Client: A phenylalanine in a loop is the only aromatic residue at this site on methionine--tRNA ligase, from candidate phyla bacteria. I want to understand what a nanobody needs to bind there.

The target is: MISIDEFKKTELKVGKVLKVEEIEGLDKLYKLTVDLGEEKPRTILAGVKQFLKPKDLKNKNIVVVANLEPKEVRGVLSEGMLLAAEDEKGQPTLISPVAKVSPGTVIR

The starting nanobody is: QVQLVESGGGLVQPRGSLRLSCAASGFIFTILSISWYRQAPGKEREMVSTIDLDTGSTNYSDSVKGRFTISRDNAKNTVYLHMNSLKPEDTAVYYCNADTLHFGPWGQGTQVTVSS

Here is the predicted structure of the unmutated complex.
């Protein structure tokens, strides 16, 4: 079990996916441009390419862990983590607000 | 979470061969690479081999190049370490580790013992 103070260290925000790009030679990763209500959108890598099409992501609201240490993969700096659930077939499904909220909305 | 289970260890004579398996389950779509590490008694854990599950690229430590081969079976969500020309200095507990971009789960390990 974790304390509420430990959980509060995690920053979860609604992001809006502005662009979905493929990275040449990578079969698992999309490069997402994500609006988090900040001055500039972020780049976030997501391991959902084998299961989701760009249309399943573009213009969608997603849940982002916004305060992870950035990680560089193949020269691309990933500035957050998209949250997904695993369905009964072991495939990713996106987590999104049921109703419309703005990019950058804090999730508690 | 991703879970990893190693198997295939055992006692083997010098110059013998073994195949280790690393079976992955849970959130496997998050796994970017799988690496084998080993730890001999009284020594630090060291990298043995890595396979990038996105590109298929493989890497080996100098101590195992030409003797060990890493491979994958995507249908079984399993990575293998084929160990040939085994030497007493290959004796160790072998662990697999998954890089999921943000998490790095480990298996429990499998013992490889090369007798003299």
């Amino acid at each position: 079990m974790i304390s509420i103070d430990e959980f509060k260290k995690t920053e979860l925000k609604v992001g809006k996916v502005l662009k979905v790009e493929e990275i040449e030679g990578l079969d698992k990763l999309y490069k997402l441009t994500v609006d988090l209500g900040e001055e500039k959108p972020r780049t976030i890598l997501a391991g959902v390419k084998q299961f989701l099409k760009p249309k399943d992501l573009k213009n969608k609201n997603i849940v982002v862990v916004a305060n992870l240490e950035p990680k560089e993969v193949r020269g691309v700096l990933s500035e957050g983590m998209l949250l997904a659930a695993e369905d009964e077939k072991g495939q990713p499904t996106l987590i999104s607000p049921v109703a419309k909220v703005s990019p950058g909305t804090v999730i508690r | 979470q991703v879970q990893l289970v190693e198997s295939g260890g055992g006692l083997v004579q010098p110059r013998g061969s073994l195949r280790l398996s690393c079976a992955a389950s849970g959130f496997i779509f998050t796994i970017l690479s799988i690496s084998w590490y080993r730890q001999a008694p009284g020594k630090e854990r060291e990298m043995v081999s890595t396979i990038d599950l996105d590109t298929g690229s493989t890497n080996y430590s100098d101590s195992v190049k030409g003797r060990f081969t890493i491979s994958r079976d995507n249908a079984k969500n399993t990575v293998y370490l084929h160990m040939n020309s085994l030497k007493p200095e290959d004796t160790a507990v072998y662990y697999c580790n998954a890089d999921t971009l943000h998490f790095g789960p480990w298996g429990q390990g499998t013992q490889v013992t090369v007798s003299s």

Consultant: The structures here are computed, so every effect on binding is a prediction rather than a measurement. Numbering runs sequentially along each chain, with no antibody scheme.

At the start, the binder's CDR1 lies against the target's Phe51, Glu86, Pro92, Lys28 and Leu29. CDR2 meets the target's Leu26 to Lys28 loop and Arg74, while CDR3 reaches its Leu45, Leu68, Lys71 and Met81.

Client: Describe what I31A with H102F does to binding.

Consultant: A steep predicted decline. In the parent, Ile31 in CDR1 hydrogen-bonds through its backbone to target Lys28, and His102 in CDR3 rests on target Leu68 and Met81. The variant cannot be placed reliably, so its contacts cannot tell us which edit hurts.

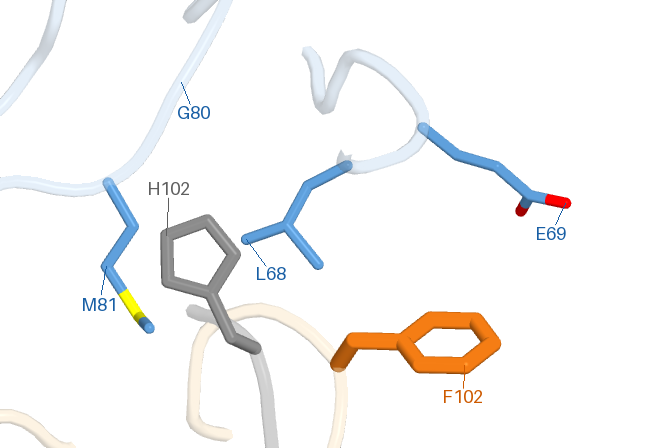
H102F overlaid on the parent's pose, with the old side chain gray, the new one orange, and target Leu68 and Met81 blue. Throughout, dashed lines are the polar contacts of just the one model drawn; a bond that most other predictions lack is treated as absent in the text.

Client: Is the I31D, D54N variant worth synthesizing for tighter binding?

Consultant: No, it is expected to bind far worse. Asp54 in CDR2 hydrogen-bonds to the backbone of target Asp27 and Lys28, although it sits near Asp27's like charge. Asparagine would remove that repulsion, yet no convincing complex emerges. The loop may prefer a charged acceptor, or burden may come from the new acid at binder position 31.

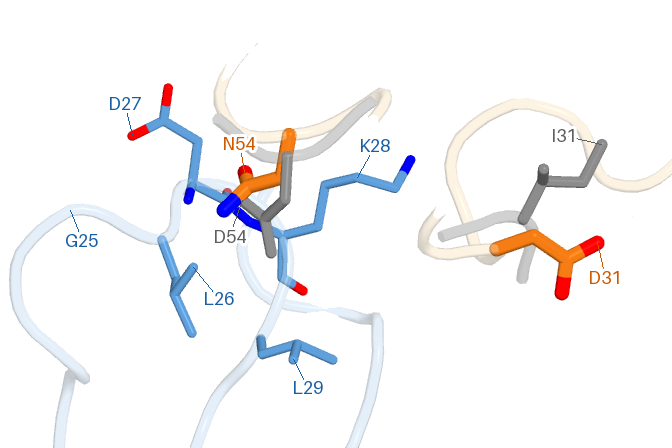
D54N and I31D overlaid on the parent's pose, beside target Gly25 to Leu29.

Client: Determine whether binding rises after F29L, L53H and D54G.

Consultant: No, predicted binding falls sharply, and the binder's placement becomes uncertain. The parent's Phe29 lies against target Phe51, Glu86 and Pro92, while its Leu53 only grazes Lys28. Leucine offers less surface than the ring, and glycine deletes Asp54's hydrogen-bonding side chain. Either could matter.

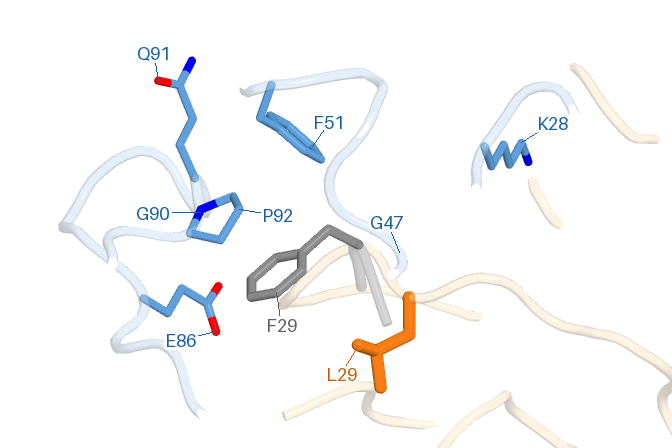
F29L near target Phe51, Glu86 and Pro92.

Client: Does F29W with D99E sacrifice binding strength?

Consultant: No, modelled strength improves, and this becomes the parent. Trp29 keeps the contacts with target Phe51 and Pro92, adds Val48 and Ala84, and hydrogen-bonds to Glu86. The larger indole plausibly fills this hydrophobic patch better, and it brings an NH donor that phenylalanine lacks. In CDR3, Asp99's salt bridge to target Lys71 gives way to one between the longer Glu99 and Arg74. The binder's Asp54 also escapes its close approach to target Asp27. Neither edit can take sole credit.

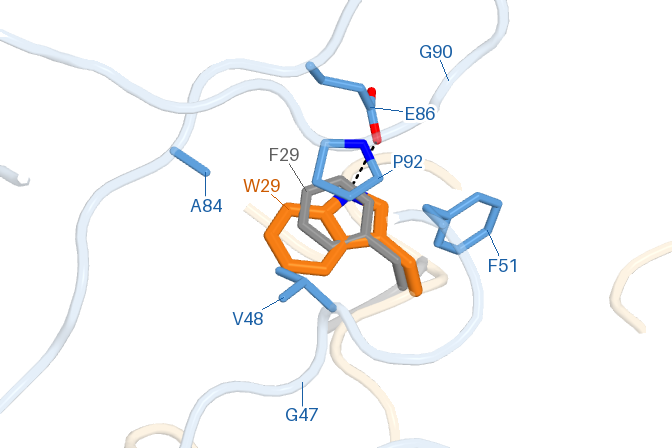
F29W among target Val48, Phe51, Ala84, Glu86 and Pro92.

Client: Is the G26K, F27V, L32Y variant a stronger binder than the parent, or a weaker one?

Consultant: A much weaker one in the prediction, with no dependable binding mode. In the parent's CDR1, Gly26 skims target Glu86, Phe27 leans on it and makes a backbone hydrogen bond, and Leu32 nestles against target Lys28 and Leu29. Tyrosine may be too bulky there, though the other edits cloud that inference.

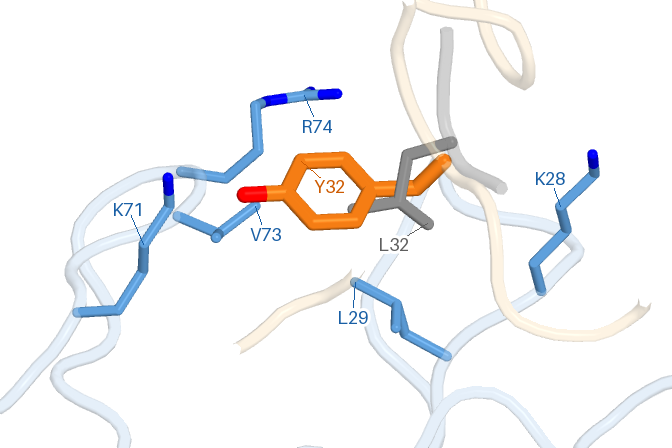
L32Y beside target Lys28, Leu29, Val73 and Arg74.

Client: Is the D52S, E99R variant going to bind the target worse?

Consultant: Yes, it is predicted to be worse. The binder's Asp52 and Glu99 both form salt bridges with target Arg74, and neither replacement holds a lasting contact. Serine is uncharged and arginine has the same charge as Arg74, so lost pairing is a likely cause. The binder's Leu101 also loses its hold on target Leu29, Ala46 and Lys71.

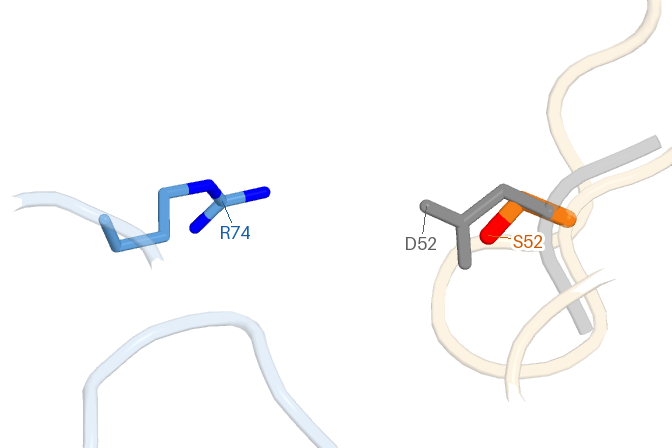
D52S with target Arg74.

Client: Sum up the binding consequence of I31Y, D54Q and H102M.

Consultant: A large computed decline. Tyr31 loses Ile31's backbone hydrogen bond to target Lys28. Gln54 still bonds to the target backbone at Lys28, but no longer at Asp27. Met102 stays on target Met81, yet its neighbour Leu101 lets go of Leu45, Lys71 and Val73. Larger side chains near the target loop may be shifting the whole binder.

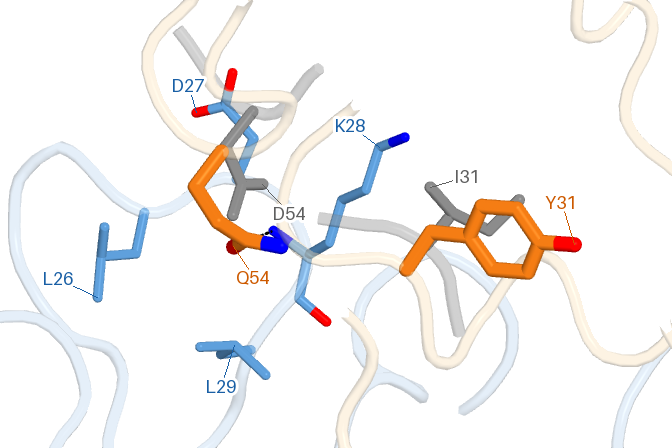
D54Q and I31Y beside target Leu26 to Leu29.

Client: For tighter binding, is L32E with D54V and T100N worth making?

Consultant: No, expect much worse binding, as the model finds no settled complex. The parent's Thr100 only brushes target Lys71, so I suspect the other edits. Glutamate puts a charge where Leu32 meets target Lys28 and Leu29, and valine's side chain cannot make Asp54's hydrogen bonds.

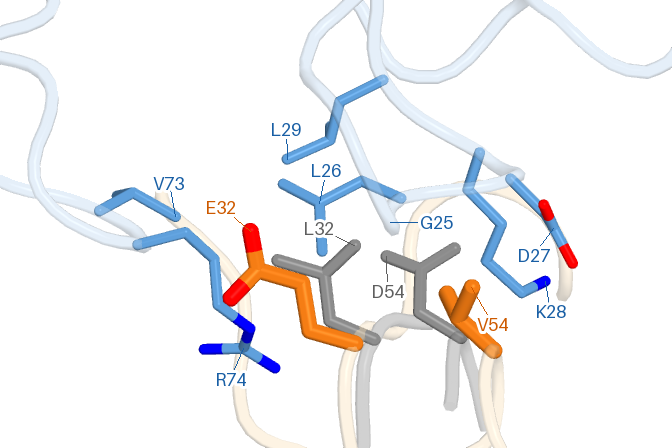
D54V and L32E overlaid on the parent's pose, near target Gly25 to Leu29 and Arg74.

Client: Does binding rise after T55K and F103D?

Consultant: Yes, it is predicted to rise, and both edits carry forward. Thr55 in CDR2 hardly reaches target Gly25 and Leu26, whereas the longer lysine lies against Leu26. Phe103 in CDR3 has no stable contact in this parent, and aspartate just reaches target Lys71, perhaps adding a weak attraction. The binder's Asp54 gains a backbone-to-backbone hydrogen bond with target Asp27, while Leu101 loses its bond to Lys71.

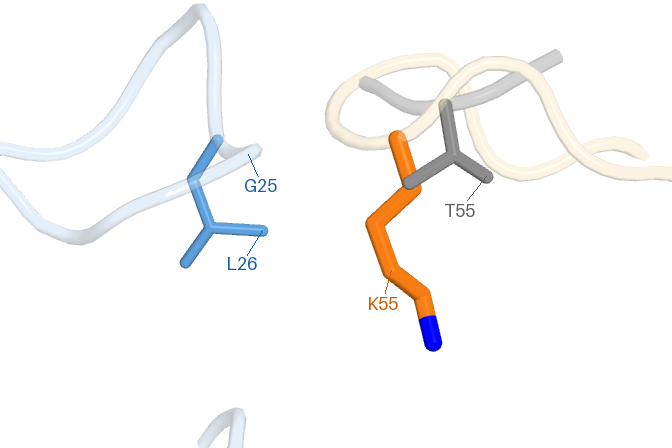
T55K beside target Gly25 and Leu26.

Client: Do L53F and H102Y sacrifice strength?

Consultant: No, predicted strength is about preserved, and the parent stays. Phe53 remains at the fringe of target Asp27 and Lys28, and Tyr102 sits on target Met81 as histidine does. The binder's Asp54 gains a salt bridge to Arg74 while its Trp29 loses the hydrogen bond to Glu86, changes that may cancel.

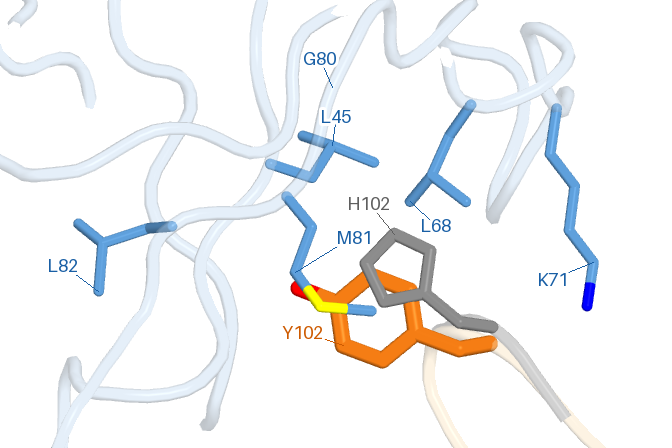
H102Y near target Leu45, Leu68 and Met81.

Client: Which describes the D54S, L101K variant, stronger than the parent or weaker?

Consultant: Far weaker, as modelled, and without a trustworthy placement. Leu101 in CDR3 sits among the target's Leu29, Leu45, Ala46 and Val73, where burying a lysine's charge should be costly. Serine is also shorter than Asp54 and may not reproduce its bonds to the target loop.

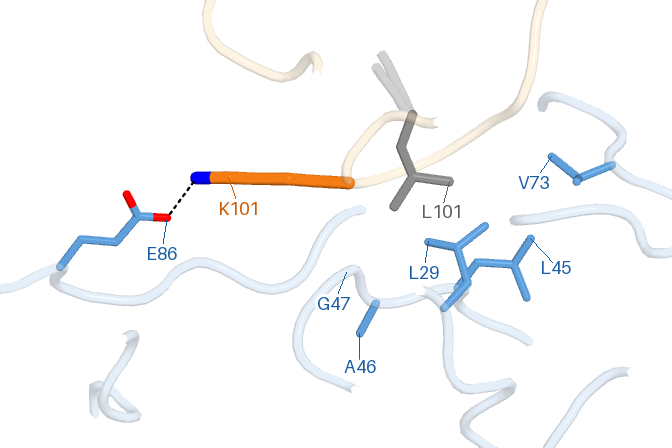
L101K among target Leu29, Leu45, Ala46 and Val73.

Client: Will L32G with L53F and E99K bind worse?

Consultant: Yes, far worse by prediction, with no clear docking arrangement. Glycine removes the side chain that Leu32 now rests on target Leu29 and Arg74, and Lys99 reverses a charge that pairs with the same arginine. L53F appears tolerated alongside H102Y, making it the least likely culprit.

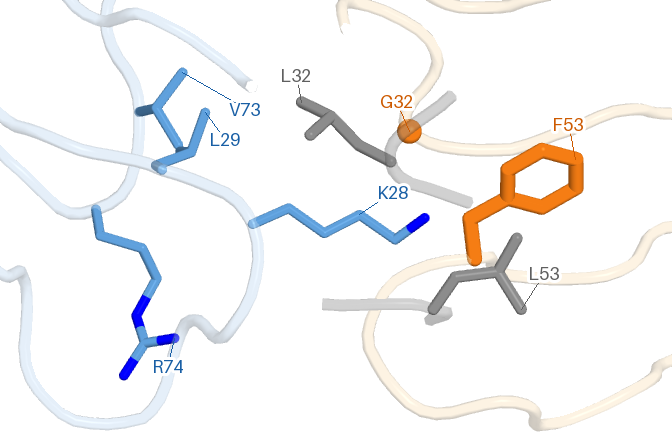
L32G and L53F near target Lys28, Leu29, Val73 and Arg74.

Client: What do F27A, I31V and H102Y do to binding?

Consultant: Improvement, as predicted, so this is the new parent. Ala27 gives up Phe27's packing and backbone bond with target Glu86. Val31 keeps the backbone bond to target Lys28, and Tyr102 stays on Met81. The gains appear nearby: the binder's Ile28 adds a backbone bond to target Lys28, and Trp29 trades its hydrogen bond to Glu86 for packing. Smaller side chains may let CDR1 settle differently, but no edit is isolated.

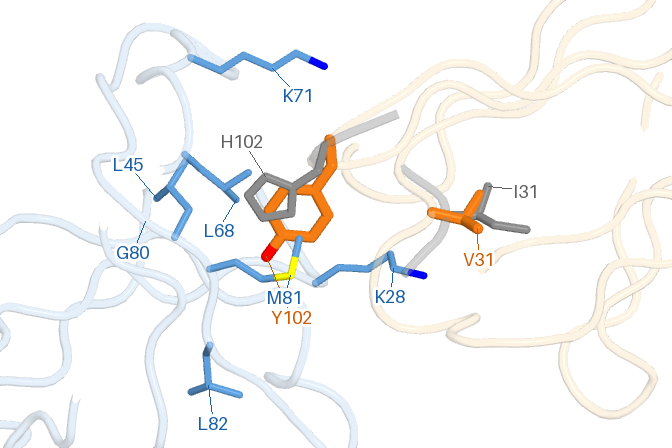
H102Y and I31V with target Lys28, Leu68 and Met81.

Client: Should I synthesize L32E with D54T if I want tighter binding?

Consultant: No, its predicted binding is far poorer, and it has no reliable bound structure. Glutamate might seem suited to target Arg74, but Leu32 also covers the target's nonpolar Leu29. Threonine, meanwhile, lacks the carboxylate that Asp54 presents to the loop backbone. Both losses may contribute.

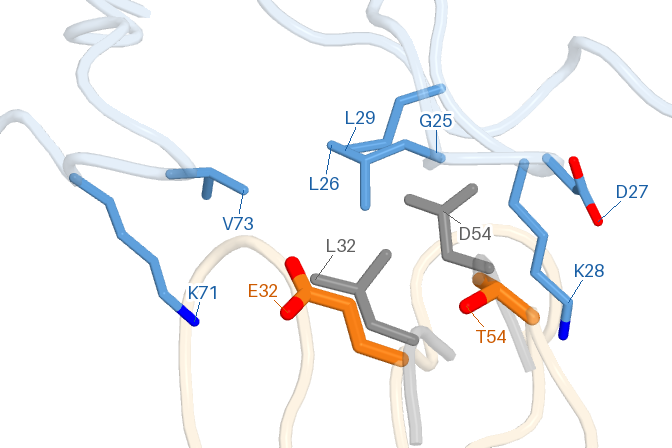
D54T and L32E near target Gly25 to Leu29 and Val73.

Client: Determine whether binding rises after K55T and G104S.

Consultant: No, it stays about flat in the model, so the parent is kept. Thr55 only skims target Gly25 and Leu26, and binder position 104 has no lasting contact either way. Glu99 switches to target Lys71, and Asp54 pairs with Arg74 as Leu32 leaves it. This hints that Lys55's packing on Leu26 is dispensable.

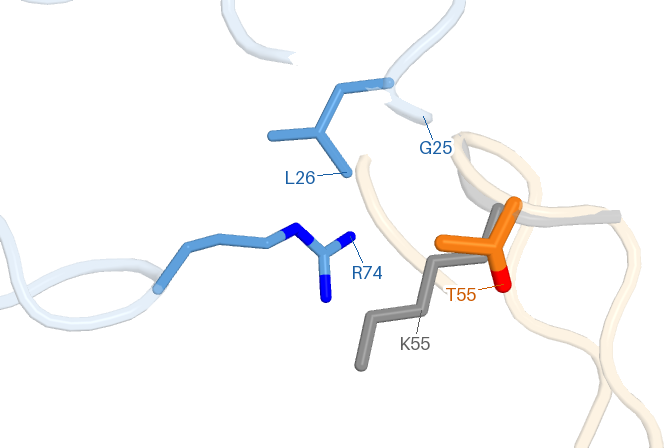
K55T with target Gly25, Leu26 and Arg74.

Client: Does W29H with K55D sacrifice strength?

Consultant: Yes, much of the predicted strength goes. His29 touches target Gly47, Glu86 and Pro92 but loses tryptophan's contacts with Val48, Phe51, Ala84 and Gln91. The smaller, more polar ring probably leaves that patch underfilled. Asp55 also comes off target Leu26, and the binder's Ile28 loses its bond to Lys28.

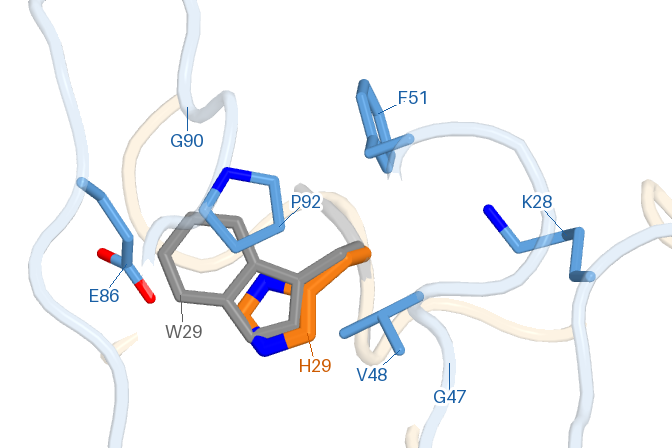
W29H among target Gly47, Val48, Phe51, Glu86 and Pro92.

Client: Is W29F with Y102K stronger or weaker than the parent?

Consultant: Much weaker, by prediction. Of tryptophan's partners, Phe29 keeps only target Phe51 and Pro92, while Lys102 still lies on Met81. The binder also loses Ile28's bond to Lys28 and Leu32's contact with Arg74. Together with the histidine variant, this suggests that ring size matters, although the lysine may share the blame.

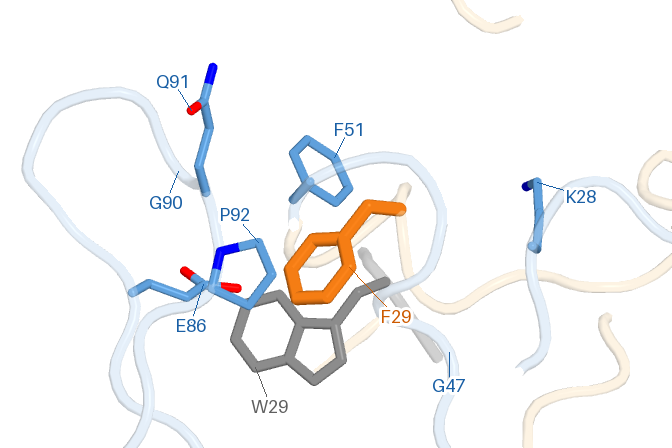
W29F near target Phe51, Glu86, Gln91 and Pro92.

Client: Which design comes out best overall?

Consultant: The one carrying F27A, F29W, I31V, T55K, D99E, H102Y and F103D. It is predicted to bind far better than the start, with moderate confidence in the modelled interface.

Its sequence is: QVQLVESGGGLVQPRGSLRLSCAASGAIWTVLSISWYRQAPGKEREMVSTIDLDKGSTNYSDSVKGRFTISRDNAKNTVYLHMNSLKPEDTAVYYCNAETLYDGPWGQGTQVTVSS

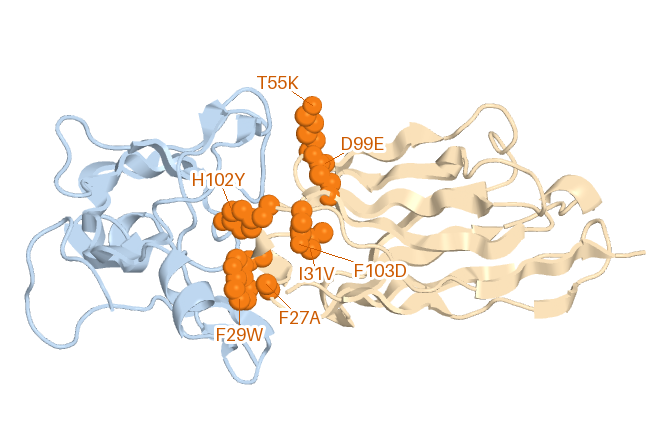
The whole final complex, with the target pale blue, the binder pale orange, and side chains that differ from the start as orange spheres.

Client: So what does this target want from a binder?

Consultant: The predictions favor tryptophan at binder position 29, spanning the target's Val48, Phe51, Ala84 and Pro92, and leucines at 32 and 101 on the nonpolar surface around target Leu29. They favor Asp54 against the backbone of target Asp27 and Lys28, acids at binder positions 52 and 99 facing Arg74, and a CDR1 backbone able to bond to target Lys28. Binder positions 53, 55 and 102 seem to allow some variety.

They argue against smaller rings at 29, charges in place of either leucine, a positive residue at 99, and replacing Asp54. Since every variant combines edits, these preferences are inferred from recurring patterns.